# Designing a nanobody against ferrous iron transport protein A

The target is ferrous iron transport protein A (FeoA) from an unclassified member of the Deltaproteobacteria. The binder is a nanobody of 121 residues. All structures and binding outcomes here are computed predictions, and none comes from an experiment.

Target sequence: MMKYTPLPTPTVTSNEPIELSSLSVGDAAVITSVIQDSTMRRLQALGFVPGTAIRVIRRAPLGDPTEYELRGTRISLRKNEARRIRIQLSA

Starting nanobody: EVQLVESGGGLVQPGGSLRLSCAASGSIDNIILMAWYRQAPGKGRELVAGILGGGRTLYADSVKGRFTISRDNAKNTLYLQMNSLRPEDTAVYYCAFADVNFDTSLVNHYWGQGTLVTVSS

Backbone model:
Amino acid sequence: MMKYTPLPTPTVTSNEPIELSSLSVGDAAVITSVIQDSTMRRLQALGFVPGTAIRVIRRAPLGDPTEYELRGTRISLRKNEARRIRIQLSA
Amino acid sequence: EVQLVESGGGLVQPGGSLRLSCAASGSIDNIILMAWYRQAPGKGRELVAGILGGGRTLYADSVKGRFTISRDNAKNTLYLQMNSLRPEDTAVYYCAFADVNFDTSLVNHYWGQGTLVTVSS
Repeated sequence: MMKYTPLPTPTVTSNEPIELSSLSVGDAAVITSVIQDSTMRRLQALGFVPGTAIRVIRRAPLGDPTEYELRGTRISLRKNEARRIRIQLSA
Repeated sequence: EVQLVESGGGLVQPGGSLRLSCAASGSIDNIILMAWYRQAPGKGRELVAGILGGGRTLYADSVKGRFTISRDNAKNTLYLQMNSLRPEDTAVYYCAFADVNFDTSLVNHYWGQGTLVTVSS
């Protein structure tokens, strides 16, 4: 039986925010922030907001767009859109 | 319920090698990170090496070229091969996994108990 032991939160040495566009197929992460402007409000309404789990499902043959899964749906973003979304790795 | 059990620590001379293992019980889906951390006496816990869900690896600068992280998906086991060990590598080494529940977006963190590595003459 494993018991949960309260340990300090792990710290990643390079803790810079990472763009969603930098993830590869099979990666999962949680969104930490979205660059706020009027062009991104629609994406936020679709669930691209801090705290949302996201994973990379597939990339189109020409490398763009990329299909992501969040909140039970799959949504394709162009690289320029995904660059506006920040994620953080943690353990 | 997921349990992580580390093994492979011990006493080794400078320049020597050790291989750490971390066996995970249970099923882990939607992996964010599988990693080794270490904590030397009087210091904070620091990342040593990690593998992302898609397979990319990452390393602390202090261990690049000397340590290699790998996993065996069939055995659900994470490894750290440590070569060219130095006294500064002396620490308790911890296996850690993070995954995310896609229905709730909650991140789960799992930690092993740690295994001591001592590098001394």

Residues are numbered sequentially along each chain, with no antibody numbering scheme.

The site centers on target strands carrying Asp27, Ala28, Ala53 and Arg55, beside a loop running from Leu89 to Ala91. From the binder's CDR1, Asn30 hydrogen-bonds to Arg55 and Ile32 rests on Leu89. From CDR2, Arg56 forms a salt bridge with Asp27. CDR3 contributes Phe102, Ser105 and His109, among others.

Each trial makes substitutions in the parent, meaning the best design so far, and is compared with it.

## 1. Asn30Gln + Phe102Leu + Ser105Trp

After Asn30Gln + Phe102Leu + Ser105Trp, the binder is predicted to show a large loss in affinity relative to the parent.

In the parent, binder Asn30 bonds to target Arg55, Phe102 lies against Ala28 and the stretch from Ala53 to Arg55, and Ser105 bonds to the backbone of Ala53. The variant cannot be placed reliably on the target, so its contacts are unknown. With all three changed together, none can be singled out, and the parent stays.

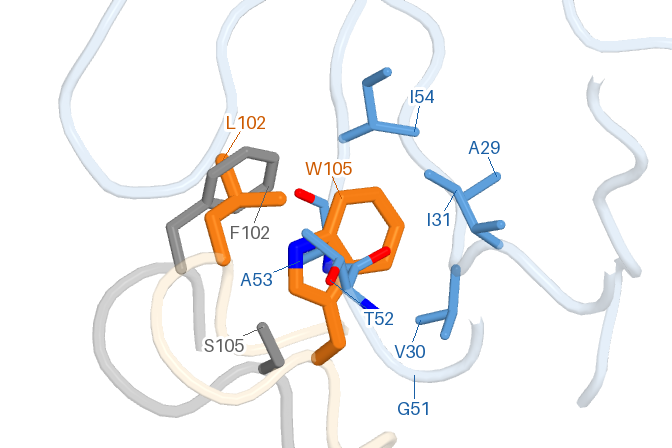
Ser105Trp and Phe102Leu near target Thr52, Ala53 and Ile54, with the variant laid onto the parent's pose, old side chains in gray, new ones in orange and target residues in blue. The close-ups each come from a single predicted structure, whose polar contacts are dashed; the text counts only contacts that most of the models share.

## 2. Ser105Trp

As a result of Ser105Trp, much of the predicted affinity toward the target is lost.

Serine's small hydroxyl suits a close approach to the backbone of target Ala53. Tryptophan replaces it with a bulky double ring, and no dependable pose emerges. This parent's CDR3 may be unable to accommodate the ring while keeping its other contacts. The substitution is dropped.

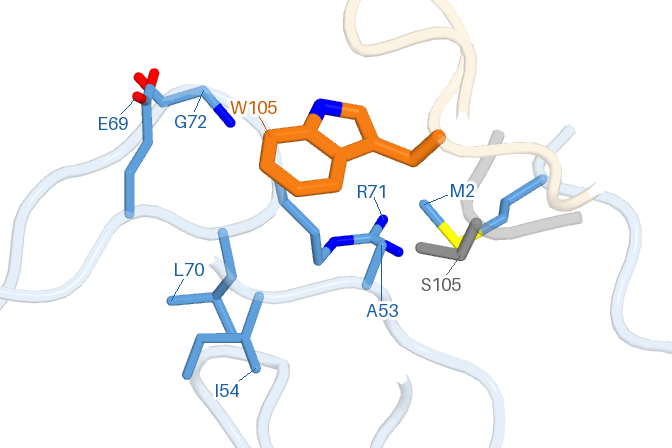
Ser105Trp beside target Ala53, Ile54 and Glu69 to Gly72.

## 3. His109Asp

His109Asp in the binder is expected to lower affinity for the target.

His109, late in CDR3, packs against target Ser90 and Ala91. The variant's placement is uncertain, but a short, negatively charged side chain is plausibly a poor partner for this uncharged patch, since shielding a carboxylate from water is costly. Histidine is retained.

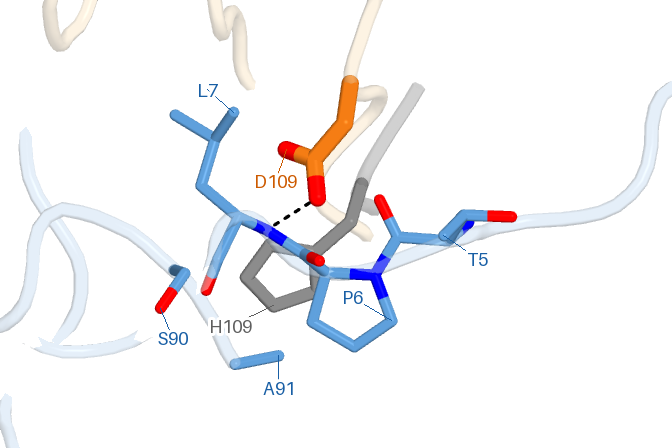
His109Asp near target Leu7, Ser90 and Ala91.

## 4. Phe102Leu

Phe102Leu is flagged for a large predicted gain in affinity.

Binder Phe102 touches target Ala28, Ala53, Ile54 and Arg55. Leucine gives up Ala28, keeps the other three and reaches Glu69, while the binder shifts its pose. Both side chains are hydrophobic, so shape is the likely difference: the smaller, branched leucine may let CDR3 settle where a flat ring does not. This variant becomes the parent.

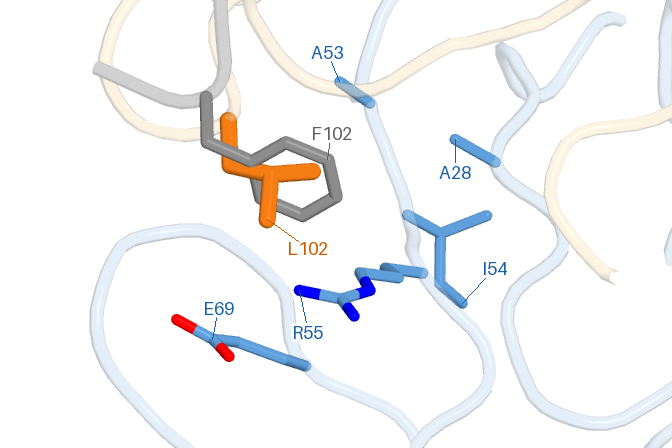
Phe102Leu among target Ala28, Ala53, Ile54, Arg55 and Glu69.

## 5. Ser105Trp

With Ser105Trp, the new parent is predicted to grip the target far less well.

Binder Ser105 now packs against target Thr52 and Ala53 as well as bonding to the Ala53 backbone. With tryptophan, the binding mode is again unresolved. Leucine at 102 is apparently not enough to make the ring acceptable, and serine stays.

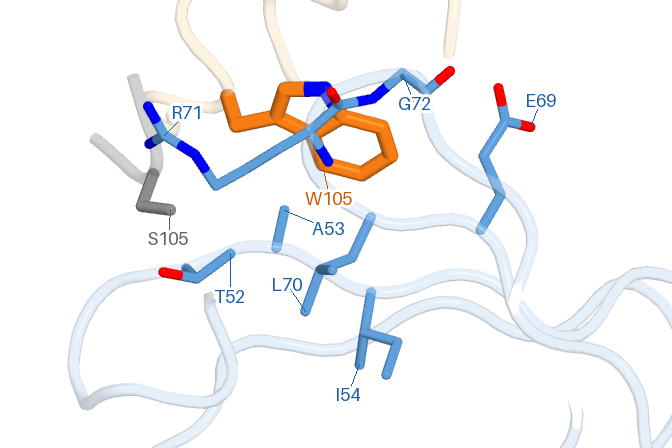
Ser105Trp near target Thr52, Ala53 and Glu69 to Gly72.

## 6. Ala98Ser + Leu102Phe + Val107Ile

After Ala98Ser + Leu102Phe + Val107Ile, the binder is expected to show a large drop in affinity.

All three lie in CDR3. Position 98 goes from no stable contact to grazing target Leu89, phenylalanine at 102 loses Glu69, and position 107 moves from Ala91 to Val30. Binder Val100 also gains Val30, while Trp111 loses Pro8. Undoing the favorable change of trial 4 is a reasonable suspect, though the other two may contribute. None is carried forward.

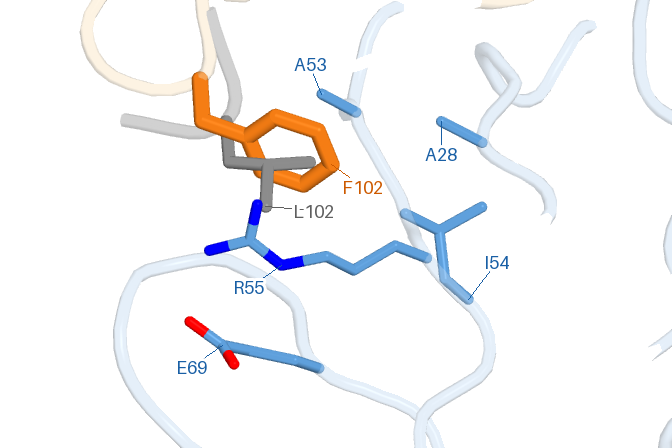
Leu102Phe with target Ala28, Ala53, Ile54, Arg55 and Glu69.

## 7. Asn30Gln + Ala98Ser

As a result of Asn30Gln + Ala98Ser, predicted affinity is neither gained nor lost to any clear degree.

Glutamine keeps the amide that bonds to target Arg55, and its longer chain also packs against that arginine. Binder Ser98 only brushes target Pro10 and Ser90. These modest additions bring no evident benefit, so the parent is unchanged.

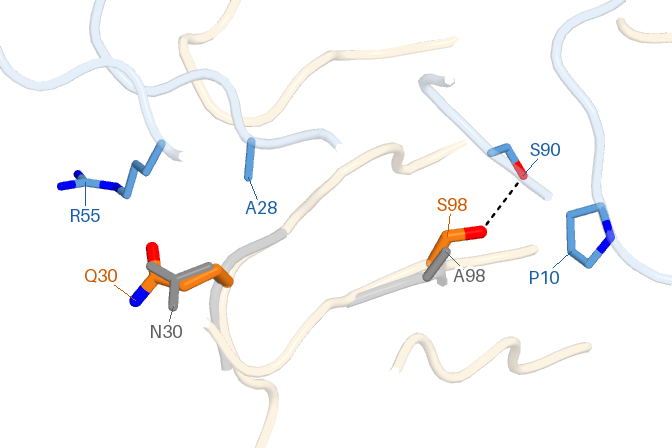
Asn30Gln and Ala98Ser with target Pro10, Ala28, Arg55 and Ser90.

## 8. Ile32Trp

Ile32Trp in the binder is expected to lower affinity sharply.

Ile32 in CDR1 sits against target Ala28 and Leu89, a nonpolar pair well matched to a compact aliphatic side chain. Tryptophan leaves the binder without a credible pose. It is also hydrophobic, so its size and shape are the probable trouble. Isoleucine stays.

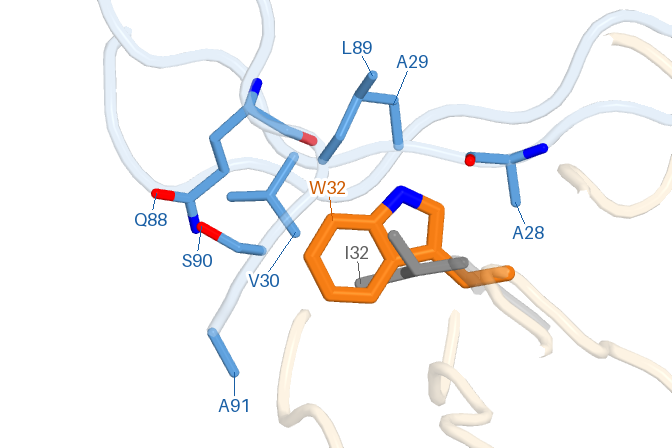
Ile32Trp near target Ala28, Ala29, Val30 and Leu89.

## 9. Ile31Tyr + Leu58Val + Leu102Phe

Ile31Tyr + Leu58Val + Leu102Phe is flagged for a large predicted loss of affinity.

Binder Ile31 in CDR1 and Leu58 in CDR2 make only glancing contact, with target Ala28 and Val12 respectively, whereas Leu102 is well engaged. The variant has no trustworthy placement. Restoring phenylalanine again accompanies a loss, but the two peripheral changes cannot be judged separately. The set is discarded.

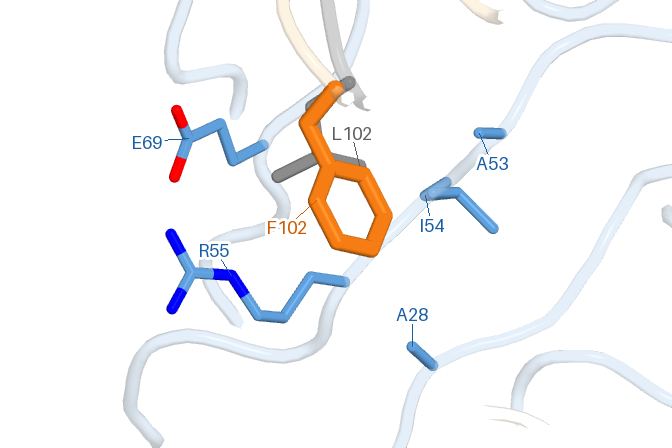
Leu102Phe beside target Ala28, Ala53 to Arg55, and Glu69.

## 10. Asn30Gln

With Asn30Gln alone, the binder is predicted to grip the target about as well as the parent does.

As in trial 7, the hydrogen bond to target Arg55 survives and some packing is added. Either amide seems to serve here, which shows that an extra contact need not improve a design. The parent keeps asparagine.

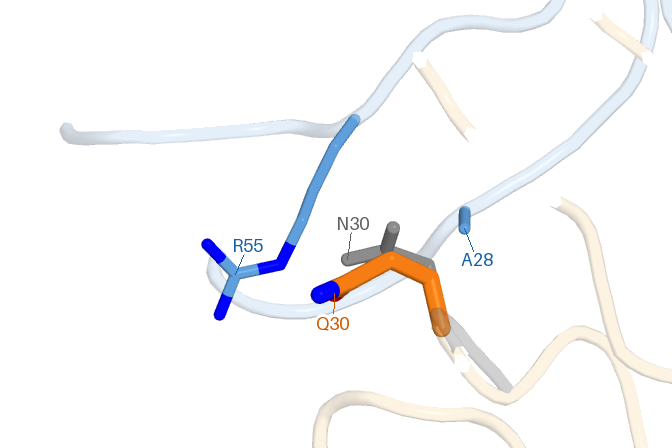
Asn30Gln next to target Ala28 and Arg55.

## 11. His109Tyr

After His109Tyr, the binder is predicted to show a large loss in affinity.

Tyrosine packs on target Ala91 just as histidine does, and the damage appears elsewhere. Binder Ile32 loses target Leu89, Leu52 loses Asp27, and Gly54 loses its backbone hydrogen bond with Gly26. The larger ring may nudge the binder enough to loosen CDR1 and CDR2. Histidine stays, having outperformed both a charged and a larger replacement.

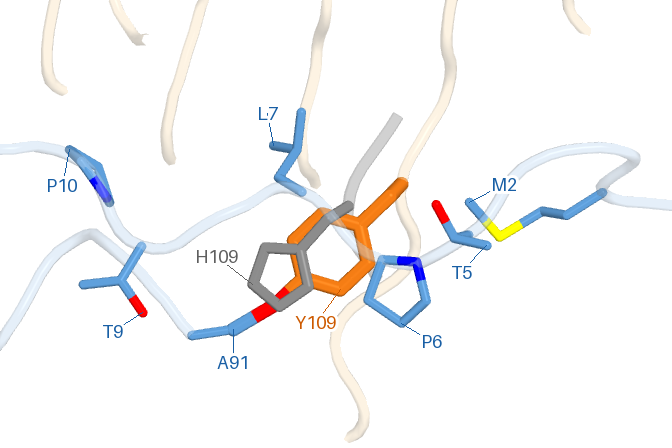
His109Tyr near target Leu7, Pro10 and Ala91.

## 12. Leu58Phe + Leu102Ile + Ser105Thr

As a result of Leu58Phe + Leu102Ile + Ser105Thr, a great deal of predicted affinity is lost.

Binder position 58, which just reaches target Val12, becomes aromatic. Positions 102 and 105, both against target Ala53, acquire a branch next to the backbone. Such branching restricts a loop's conformations and could disturb CDR3, but no reliable pose is available and no substitution is isolated. The parent stands.

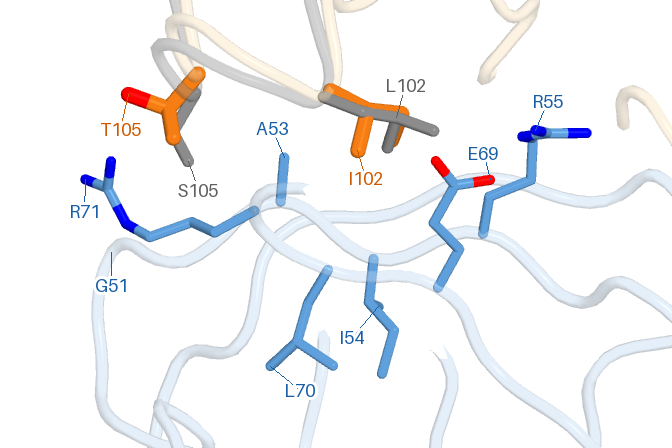
Leu102Ile and Ser105Thr near target Ala53, Ile54, Arg55 and Glu69.

## 13. Ile32Tyr + Gly54Ser

Ile32Tyr + Gly54Ser in the binder is expected to lower affinity greatly.

Tyrosine puts another ring where binder Ile32 meets target Ala28 and Leu89. Gly54 in CDR2 uses its backbone to bond with target Gly26 and Asp27, a close approach that even serine might obstruct. Either could explain why the variant finds no settled position, and neither is kept.

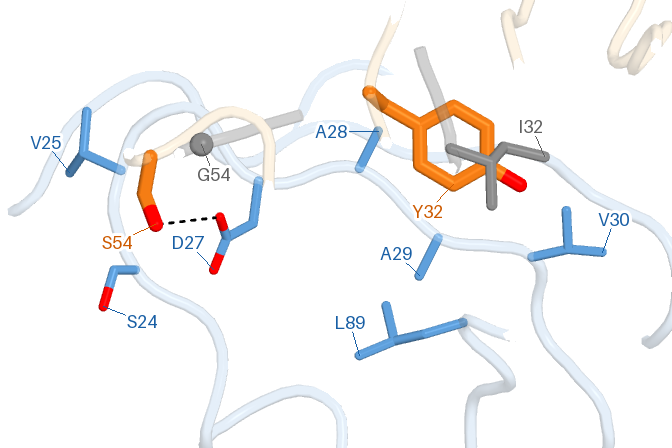
Ile32Tyr and Gly54Ser near target Val25, Asp27, Ala28 and Leu89.

## 14. Ala98Ser + Asp103Leu + Tyr110Ser

Ala98Ser + Asp103Leu + Tyr110Ser is flagged for a predicted gain in affinity.

Binder positions 98 and 110 have no lasting target contact before or after. Asp103 skims target Gly72, and leucine there skims both Arg71 and Gly72. The clearest addition is a backbone hydrogen bond between binder Leu102 and target Arg71. The three substitutions may reshape CDR3, but their own contacts explain little and the credit cannot be divided. All three enter the parent.

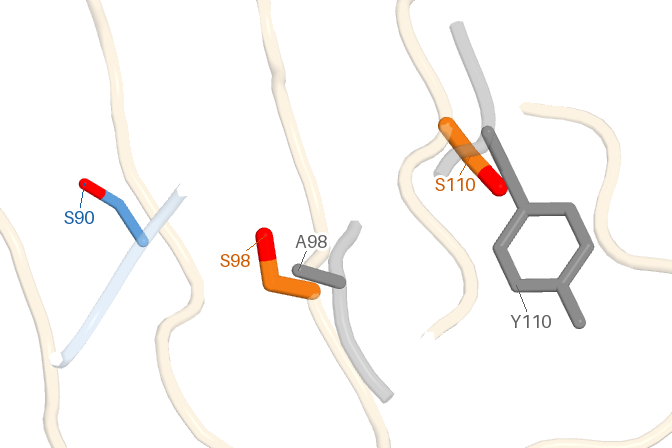
Ala98Ser and Tyr110Ser with target Ser90.

## 15. Asn30Gln + Ser105Trp

With Asn30Gln + Ser105Trp, the binder is predicted to grip the target better.

In this parent, binder Asn30 only grazes target Ala28 and Arg55. Glutamine packs against both and hydrogen-bonds to Arg55 and the Gly26 backbone. Trp105 gives up serine's backbone bond and its contact with Thr52, but spreads across target Ala53, Arg55 and Glu69 to Gly72. A broad ring suits such a surface, where it can lie on backbone and the nonpolar stems of charged side chains.

The pose shifts. Binder Leu33 gains target Leu89, Val107 gains Val30, and the Tyr59 backbone bonds to Asn15, while Leu102 lets go of Ala53, Ile54 and Glu69.

The two substitutions are not separated in this background. However, the variant differs from that of trial 1 only by the three substitutions of trial 14, which suggests that those let CDR3 present the tryptophan productively. Gln30 and Trp105 are carried forward.

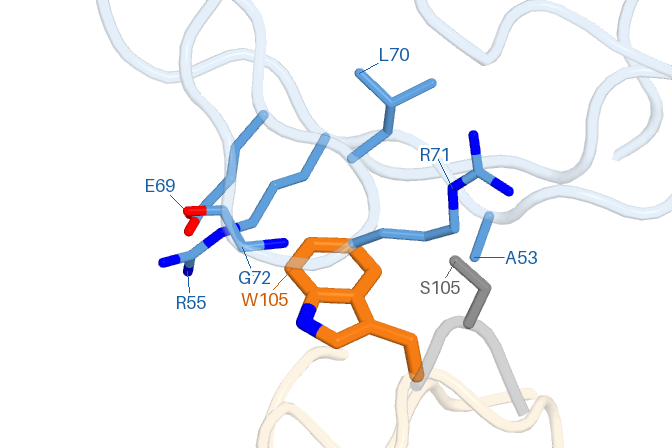
Ser105Trp with target Ala53, Arg55 and Glu69 to Gly72, with the old binder laid onto the new pose.

## 16. Leu102Pro

After Leu102Pro, the binder is expected to show a large loss in affinity.

Binder Leu102 now packs only against target Arg55, yet with proline the complex is no longer reliably modelled. Proline shortens the side chain, removes the backbone NH and constrains the loop, any of which might unsettle CDR3. Leucine is retained.

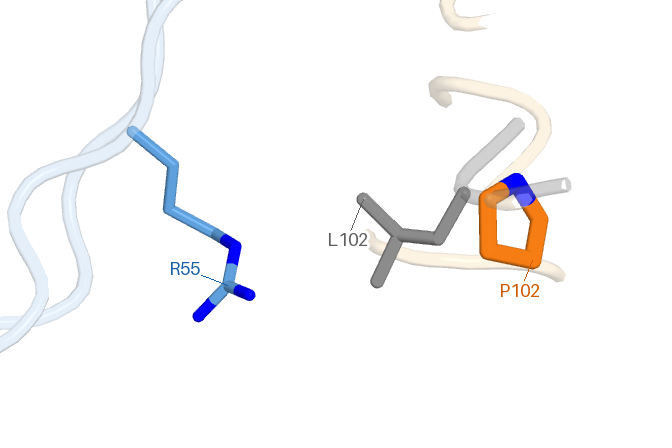
Leu102Pro beside target Arg55.

## The best design and what the target asks of a binder

The best design is that of trial 15, carrying Asn30Gln + Ala98Ser + Phe102Leu + Asp103Leu + Ser105Trp + Tyr110Ser. It is predicted to bind far better than the starting nanobody, and its interface is modelled with confidence.

Final sequence: EVQLVESGGGLVQPGGSLRLSCAASGSIDQIILMAWYRQAPGKGRELVAGILGGGRTLYADSVKGRFTISRDNAKNTLYLQMNSLRPEDTAVYYCAFSDVNLLTWLVNHSWGQGTLVTVSS

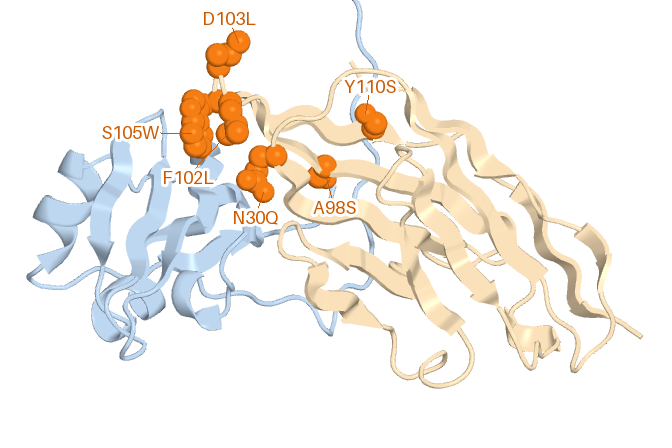
The final complex, with the target in pale blue, the binder in pale orange and the side chains that differ from the start as orange spheres.

Around target Arg55, the predictions favor an amide at binder position 30, leucine at 102 and a broad ring at 105 that reaches Glu69 to Gly72. That tryptophan is favored only alongside Gln30, Ser98, Leu103 and Ser110, and it fares badly in every earlier background tried.

At target Ala28 and Leu89, they favor a compact aliphatic residue such as binder Ile32. At Gly26 and Asp27, the best design keeps the backbone bonds of binder Gly54 and the Arg56 salt bridge to Asp27, although neither residue is tested alone. Against target Ala91, histidine is the preferred residue of those tried at 109.

The predictions disfavor tryptophan at 32, phenylalanine or proline at 102, and aspartate or tyrosine at 109. Tyrosine at 32, serine at 54, isoleucine at 102 and threonine at 105 also warrant caution, though each fails only in combination with other substitutions.